A binder to this glutaredoxin domain-containing protein from Balneolaceae faced a mixed surface of exposed aromatic rings, charged side chains and the backbone of a strand. Covering such a site displaces water, which is favorable over nonpolar groups but costly wherever a polar group is left without a partner.

Target sequence: MKYLDNVRTEINATLIIYCKEWCHYLHELVNLLREKQQSFTFIDLRFDTQKAKELISELGNPLILPVLSFDGIYHEKPPISRVANILKRIPLEETN

Starting binder sequence: SNMSPNAAYVQRATKSVIQKAKTFKEAAEMLKKIKKGATEPEQREMLDIVIKDAEEEAKEAAN

Folding the sequences together gives this model.
């Protein structure tokens, strides 16, 4: 059992939130993430045009925002009720 | 990140605000304080955009 504790205790989860504007959905999302103690990175695509081009190439134009990236899987504006399931199904390690 | 230094600064500030503020009104107030300390014109322009977002959402919540 080498290094499993280090891998399982990584603080920076791979959740990234991409948006172009603040909205009610984003605030509800952040509240849910705070409740779940889920860390995230927030990127405003108005200020990162290279990332915006990459997302359009992957997902199509126009983007349906916010886009959530979890473990490299993109979700275009998932219902808030689905986000908790996304977080449970994406991590490689299971919660005990 | 692949952002300019000014964009990176605004992104860090914006992330901190969205994680701490309980309301969009509070978020706008926090961003305005950050803008008061920002001397770079590009940073101030970017902060104005985010402040406008927060203020518009605060008006929607008040209705």
């Amino acid at each position: 059992m080498k290094y499993l504790d280090n891998v399982r205790t990584e603080i920076n989860a791979t959740l990234i939130i991409y948006c172009k504007e603040w909205c009610h959905y984003l605030h509800e999302l952040v509240n849910l993430l705070r409740e779940k103690q889920q860390s995230f990175t927030f990127i405003d695509l108005r200020f990162d045009t290279q990332k915006a081009k990459e997302l359009i190439s992957e997902l199509g134009n126009p983007l349906i925002l916010p886009v959530l990236s979890f473990d490299g899987i993109y979700h275009e504006k998932p219902p808030i009720s689905r986000v908790a399931n996304i977080l449970k199904r994406i991590p490689l390690e299971e919660t005990n | 990140s692949n952002m300019s230094p000014n964009a990176a600064y605004v992104q860090r500030a914006t992330k901190s605000v969205i994680q701490k503020a309980k309301t969009f009104k509070e978020a706008a107030e926090m961003l305005k304080k950050i803008k008061k300390g920002a001397t770079e014109p590009e940073q101030r322009e970017m902060l104005d955009i985010v402040i406008k977002d927060a203020e518009e959402e605060a008006k929607e919540a008040a209705n």

All structures and binding effects described here were computed, and none was measured in an experiment.

The binder was a three-helix miniprotein of 63 residues. Helix 1 lay against the target strand around Phe42, helix 2 reached the target's His27, and helix 3 ran past the target loops bearing Trp22 and Phe47. Each trial made an edit to the running best, which at the outset was the starting design.

Trial 1 made D53L in helix 3. The binder's Asp53 had formed a salt bridge with the target's Arg46, hydrogen-bonded to the backbone of Trp22, and rested against Trp22 and the like-charged Glu21. The predicted outcome was a large loss of binding, and the edit was dropped. The variant could not be placed reliably on the target. Leucine can form neither the salt bridge nor the hydrogen bond, and these were probably worth more than any relief from repulsion by Glu21.

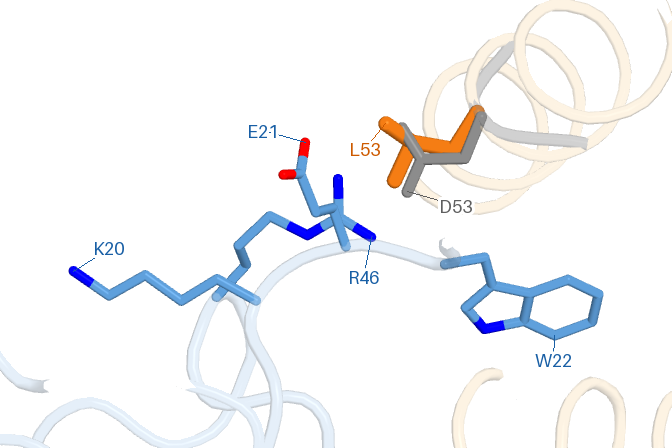
D53L is laid onto the earlier design's pose, with the old side chain gray, the new one orange, and target residues Lys20, Glu21, Trp22 and Arg46 blue. Only one of the repeated predictions is pictured each time, with dashes for its possible hydrogen bonds; the text follows the consensus of the predictions, so the two can differ.

Trial 2 made F24S in helix 2, where the binder's Phe24 had touched the target's Trp22, Cys23 and His27. Binding was expected to be on par with that of the running best, which stayed in place. Ser24 hydrogen-bonded to Trp22, and the binder's Glu57 and Ile18 backbone gained hydrogen bonds to the target's His24 and Arg34, respectively. Binder residues Gln11 and Leu31 lost contacts. The new polar interactions may have roughly repaid the loss of the ring.

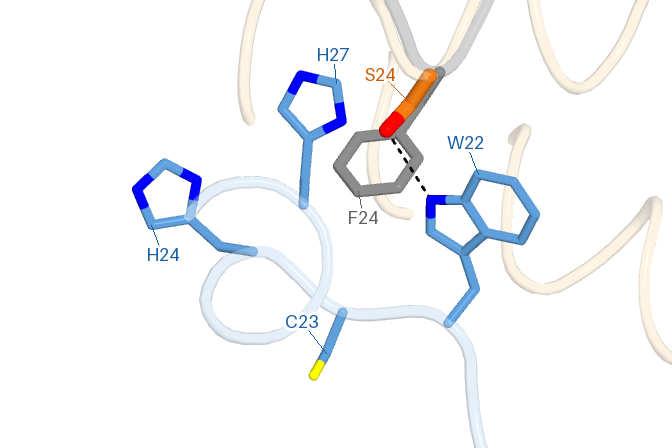
F24S is shown with target residues Trp22, Cys23, His24 and His27.

Trial 3, D53Y, replaced the binder aspartate that linked the target's Arg46 and Trp22 backbone. The edit amounted to a predicted downgrade to binding and was set aside. No dependable bound arrangement emerged. Tyrosine can hydrogen-bond, but it is uncharged and much longer than aspartate. Taken with leucine, it suggested that this position suited a short, negatively charged side chain.

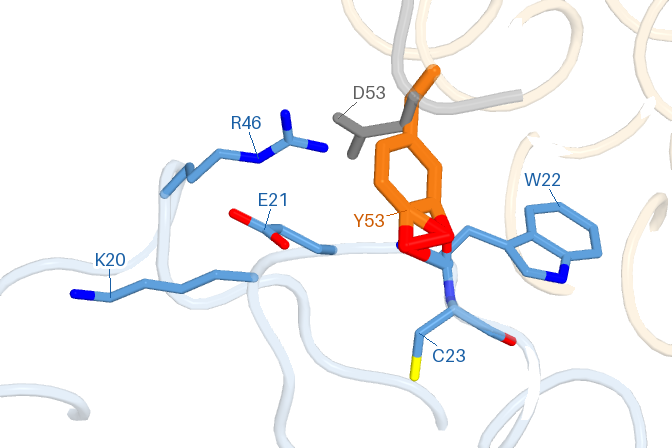
D53Y appears among target residues Lys20, Glu21, Trp22, Cys23 and Arg46.

Trial 4 made A27T in helix 2, where the binder's Ala27 had rested on the target's Trp22. The computed outcome was no real change in binding, so alanine stayed. Thr27 still touched Trp22, and the backbone of the binder's Ile18 gained a hydrogen bond to the target's Arg34, while binder residues Met3, Gln11 and Val17 gave up contacts. There seemed to be room for a slightly larger side chain, but no net reward.

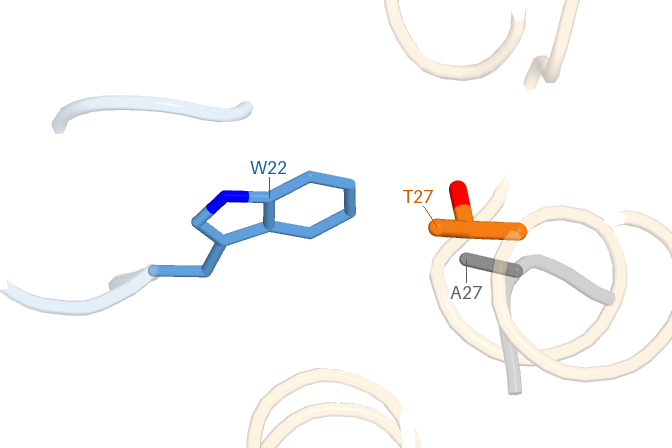
A27T is shown beside the target's Trp22.

Trial 5, L31R, changed another helix 2 residue that had lain against the target's Trp22. This variant was expected to bind far more weakly than the running best and was discarded. Its position on the target was uncertain. Arginine can stack on tryptophan, but its charge also needs water or polar partners, which a space suited to leucine may not have offered.

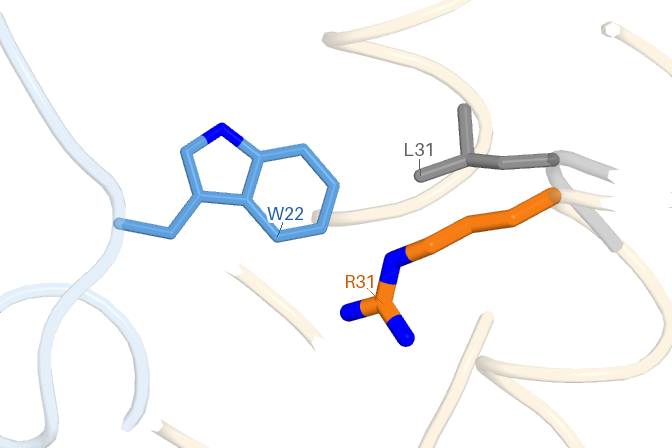
L31R is superimposed on the earlier design's pose next to the target's Trp22.

Trial 6 made A54Y in helix 3, where the methyl group of the binder's Ala54 had met the target's Trp22. The edit was modelled as a downgrade to binding and was not kept. Its new contacts could not be assigned with confidence. A likely explanation was crowding, since a position close enough to touch a ring with a methyl group may have little space for tyrosine.

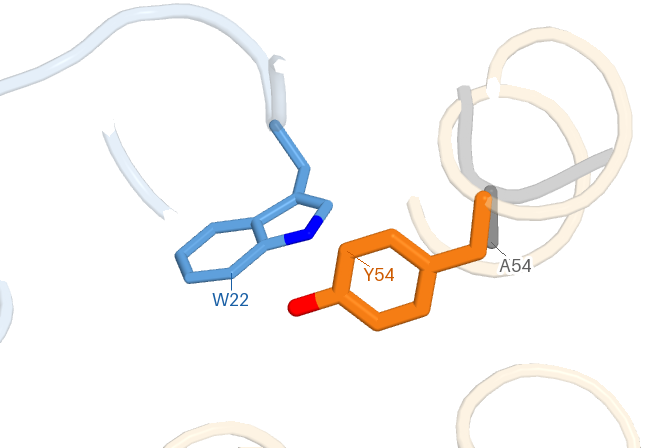
A54Y is drawn with the target's Trp22.

Trial 7 made V10I in helix 1, where the binder's Val10 had leaned on the target's Phe47. The predicted outcome was a gain in binding, and the variant became the running best. Ile10 kept the contact with Phe47. The binder's Ile49 switched from the target's Arg46 to that same ring, and its Ile18 reached the target's Phe40. Meanwhile, the binder's Met3 left Phe47 and its Gln11 lost a hydrogen bond to the target's Phe42 backbone. Isoleucine preserves the branching of valine and adds one carbon, which probably improved the nonpolar fit around Phe47.

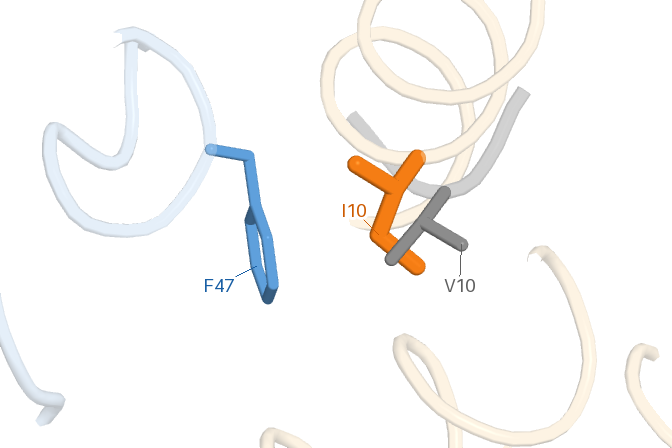
V10I is shown beside the target's Phe47.

Trial 8, with Ile10 now carried forward, made M46Y in helix 3. The binder's Met46 had also touched the target's Phe47. Binding was expected to be much weaker than the running best's, and methionine was retained. The prediction gave no trustworthy complex. Although aromatic rings often pair well, a rigid tyrosine may have been unable to follow the contour that a flexible methionine filled.

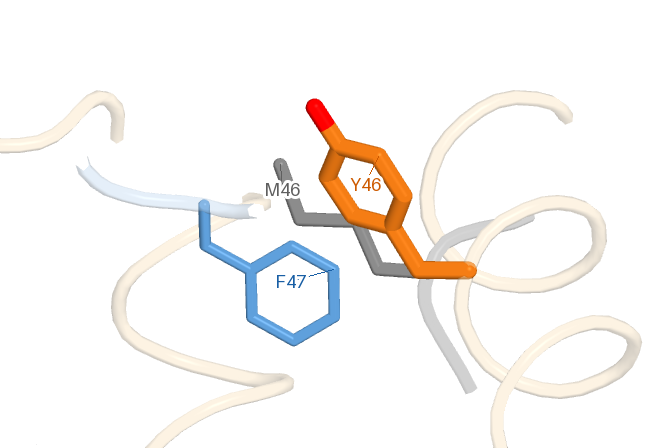
M46Y appears next to the target's Phe47.

Trial 9 made I49E in helix 3, replacing an isoleucine that now sat against the target's Phe47. The edit was a large predicted downgrade to binding and was dropped. The binder found no well-defined placement, so there was no evidence of a salt bridge to the target's nearby Arg46. Exchanging a hydrocarbon for a carboxylate beside Phe47 probably sacrificed nonpolar packing.

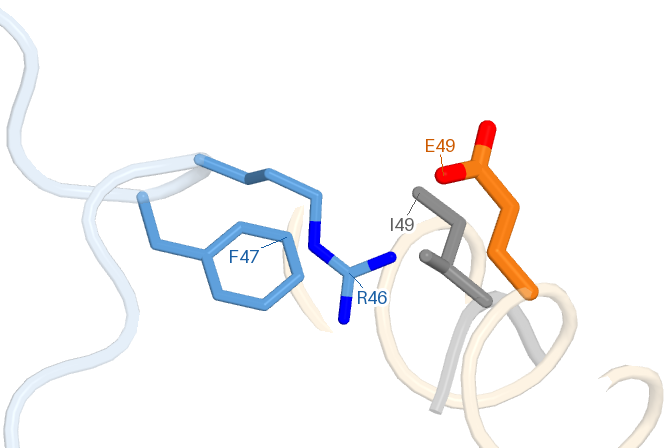
I49E is laid onto the earlier design's pose with target residues Arg46 and Phe47.

Trial 10 made A21L in the loop after helix 1, where the binder's Ala21 had only grazed the target's Arg34. The computed outcome was a large loss of binding, and alanine stayed. The bound geometry was unresolved, and so slight an original contact did not explain the result. Leucine may have crowded the neighboring target helix or disturbed the binder's own turn.

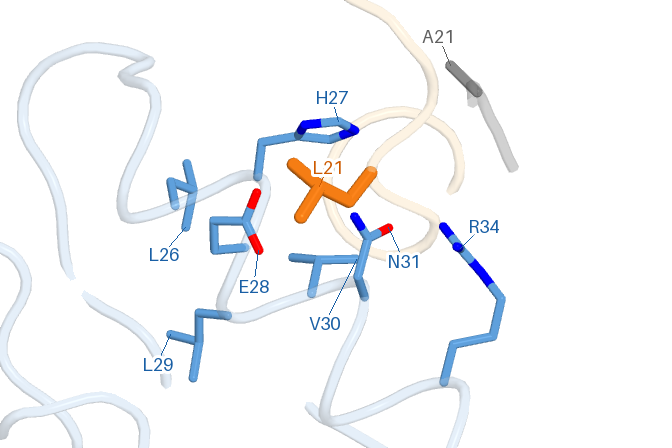
A21L is overlaid on the earlier design's pose near target residues including His27, Val30, Asn31 and Arg34.

Trial 11, I49Q, again replaced the helix 3 isoleucine bordering the target's Phe47. The variant was expected to bind far more weakly than the running best and was not adopted. It yielded no reliable set of contacts. Glutamine resembles glutamate without the charge, so charge alone was unlikely to explain the I49E result. Loss of a branched, nonpolar side chain fitted both.

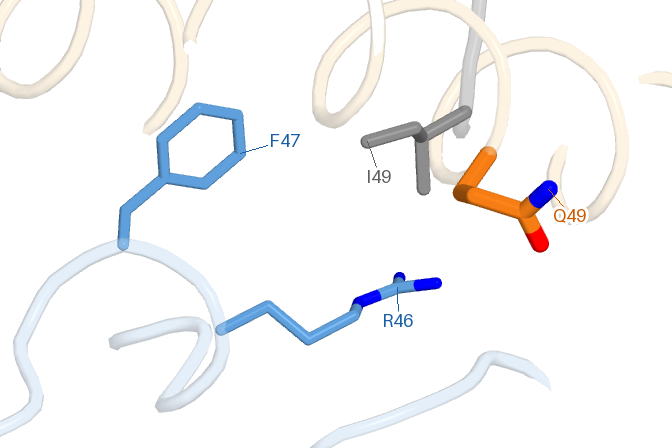
I49Q is shown with target residues Arg46 and Phe47.

Trial 12 made M46E at the binder methionine that touched the target's Phe47. The edit counted as a downgrade to predicted binding and was set aside. Glu46 still lay against Phe47, while the backbone of the binder's Lys22 lost a hydrogen bond to the target's His27. A contact can persist and yet become less favorable: here, holding a carboxylate near a nonpolar ring probably cost it some hydration.

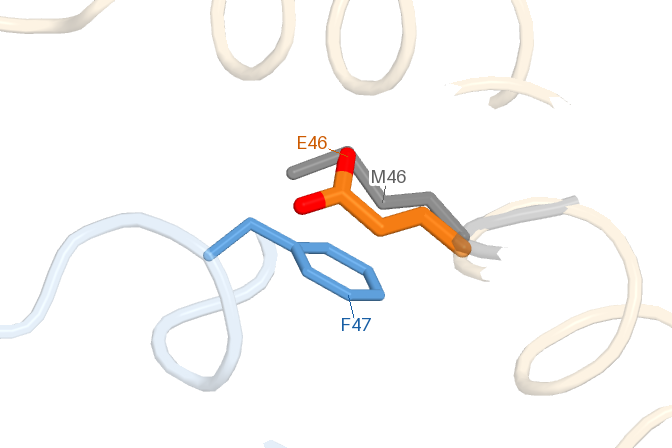
M46E is drawn beside the target's Phe47.

Trial 13 made V50Y in helix 3, where the binder's Val50 had touched both Trp22 and Phe47 of the target. The modelled outcome was a large loss of binding, and valine was kept. No convincing docked arrangement was found. A valine lying between these rings probably had little spare room, and tyrosine may have forced the surfaces apart.

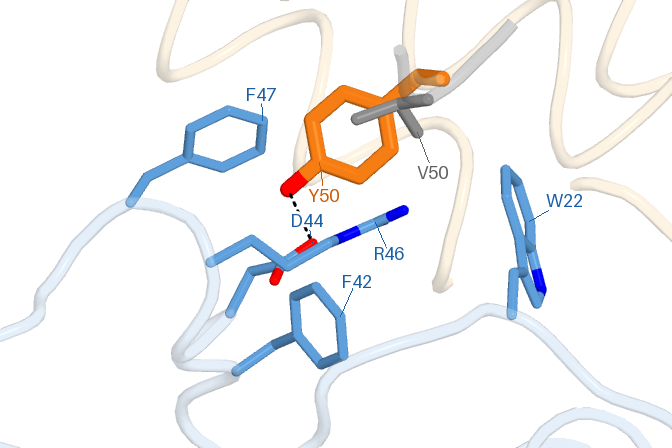
V50Y appears among target residues Trp22, Phe42, Asp44, Arg46 and Phe47.

Trial 14, I49Y, put an aromatic side chain in place of the binder's Ile49, a partner of the target's Phe47. Expected binding fell far below the running best's, and the edit was discarded. The new interface could not be defined. Tyrosine offers ample nonpolar surface, so the substitutions at this position together suggested that the compact shape of isoleucine mattered along with its hydrophobicity.

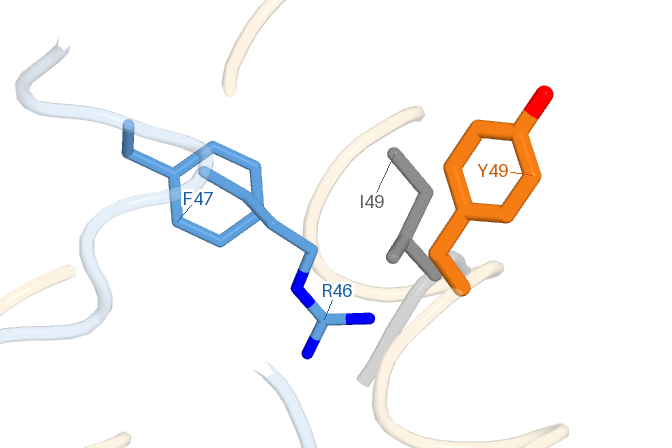
I49Y is superimposed on the earlier design's pose beside target residues Arg46 and Phe47.

Trial 15 made F24P, removing the binder ring that had met the target's Trp22, Cys23 and His27. The edit was a severe downgrade to computed binding and was dropped. The variant's placement remained in doubt. Because serine had been tolerated, albeit before V10I, loss of the ring seemed an insufficient explanation. Proline cannot make serine's side-chain hydrogen bond, and its constrained backbone may also have altered helix 2.

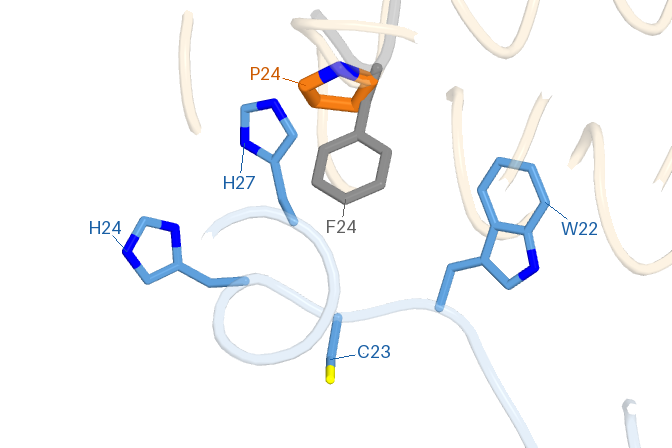
F24P is laid onto the earlier design's pose with target residues Trp22, Cys23, His24 and His27.

Trial 16, M46L, exchanged the binder methionine beside the target's Phe47 for another nonpolar residue of similar size. The predicted outcome was a large loss of binding, and the running best stood. There was no reliable structure to explain the result. Leucine is branched where methionine is slender and flexible, and with tyrosine and glutamate also disfavored, the position appeared to need a chain both unbranched and nonpolar.

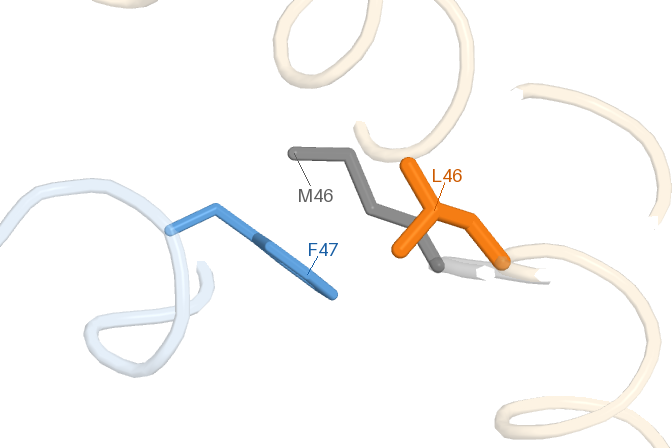
M46L is shown next to the target's Phe47.

Trial 17 made F24K at the helix 2 contact with the target's Trp22, Cys23 and His27. Binding was expected to be far weaker than the running best's, so phenylalanine remained. The contacts of the lysine could not be established. It may have brought a poorly hydrated charge into the interface while reproducing neither the flat packing of phenylalanine nor the short-reach hydrogen bond of serine.

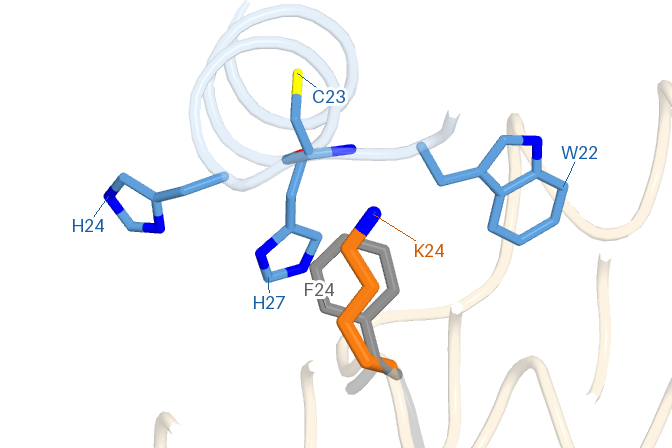
F24K is overlaid on the earlier design's pose among target residues Trp22, Cys23, His24 and His27.

Trial 18 made K15Q in helix 1. The binder's Lys15 had hydrogen-bonded to the backbone of the target's Phe40 and rested against Phe42. The edit was a large predicted upgrade to binding and gave the new running best. Gln15 hydrogen-bonded to the backbones of both Phe40 and Phe42 and touched Thr41 between them. On either side, the binder's Gln11 regained its bond to the Phe42 backbone and its Gln19 gained one to the Phe40 backbone. The binder's Phe24 traded the target's Cys23 for Leu26, while binder residues Gln11 and Lys22 lost contacts with the target's Asp44 and His27, respectively. Lysine's side chain can only donate hydrogen bonds, whereas glutamine's amide both donates and accepts, which probably matched the carbonyl and NH groups along the strand.

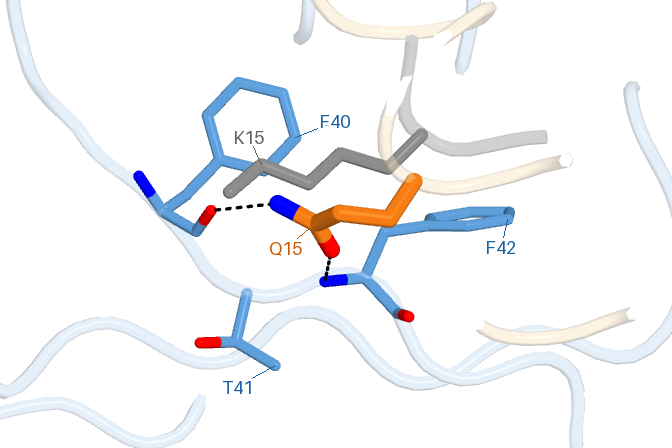
K15Q is shown with target residues Phe40, Thr41 and Phe42.

The best design overall carried V10I and K15Q. It was predicted to bind far better than the starting design, and its interface was modelled with confidence.

Final binder sequence: SNMSPNAAYIQRATQSVIQKAKTFKEAAEMLKKIKKGATEPEQREMLDIVIKDAEEEAKEAAN

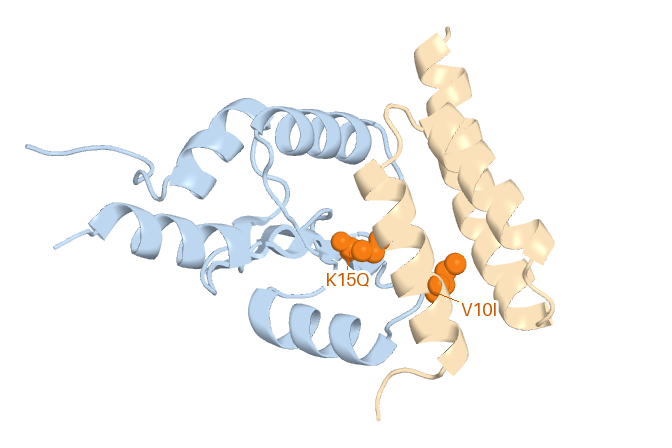
The whole final complex is shown with the target pale blue, the binder pale orange, and the side chains changed by V10I and K15Q as orange spheres.

The predictions favored a binder that met the target's strand with amides and its exposed rings with closely fitted nonpolar groups. Glutamines at binder positions 11, 15 and 19 bonded to the backbone of the target's Phe40 and Phe42. Around the target's Phe47, the preferred binder residues were Ile10, a flexible Met46, and compact Ile49 and Val50. The binder's Thr14, Ile18, Phe24 and Val50 covered the target's Trp22, although serine was tolerated at 24, and a short acid at binder position 53 engaged both the target's Arg46 and the Trp22 backbone.

The predictions argued against bulky side chains at binder positions 21, 50 and 54, polar or aromatic replacements at 46 and 49, and even leucine at 46. They also disfavored positive charge at 24 or 31, proline at 24, and exchanging the aspartate at 53 for a larger, uncharged residue.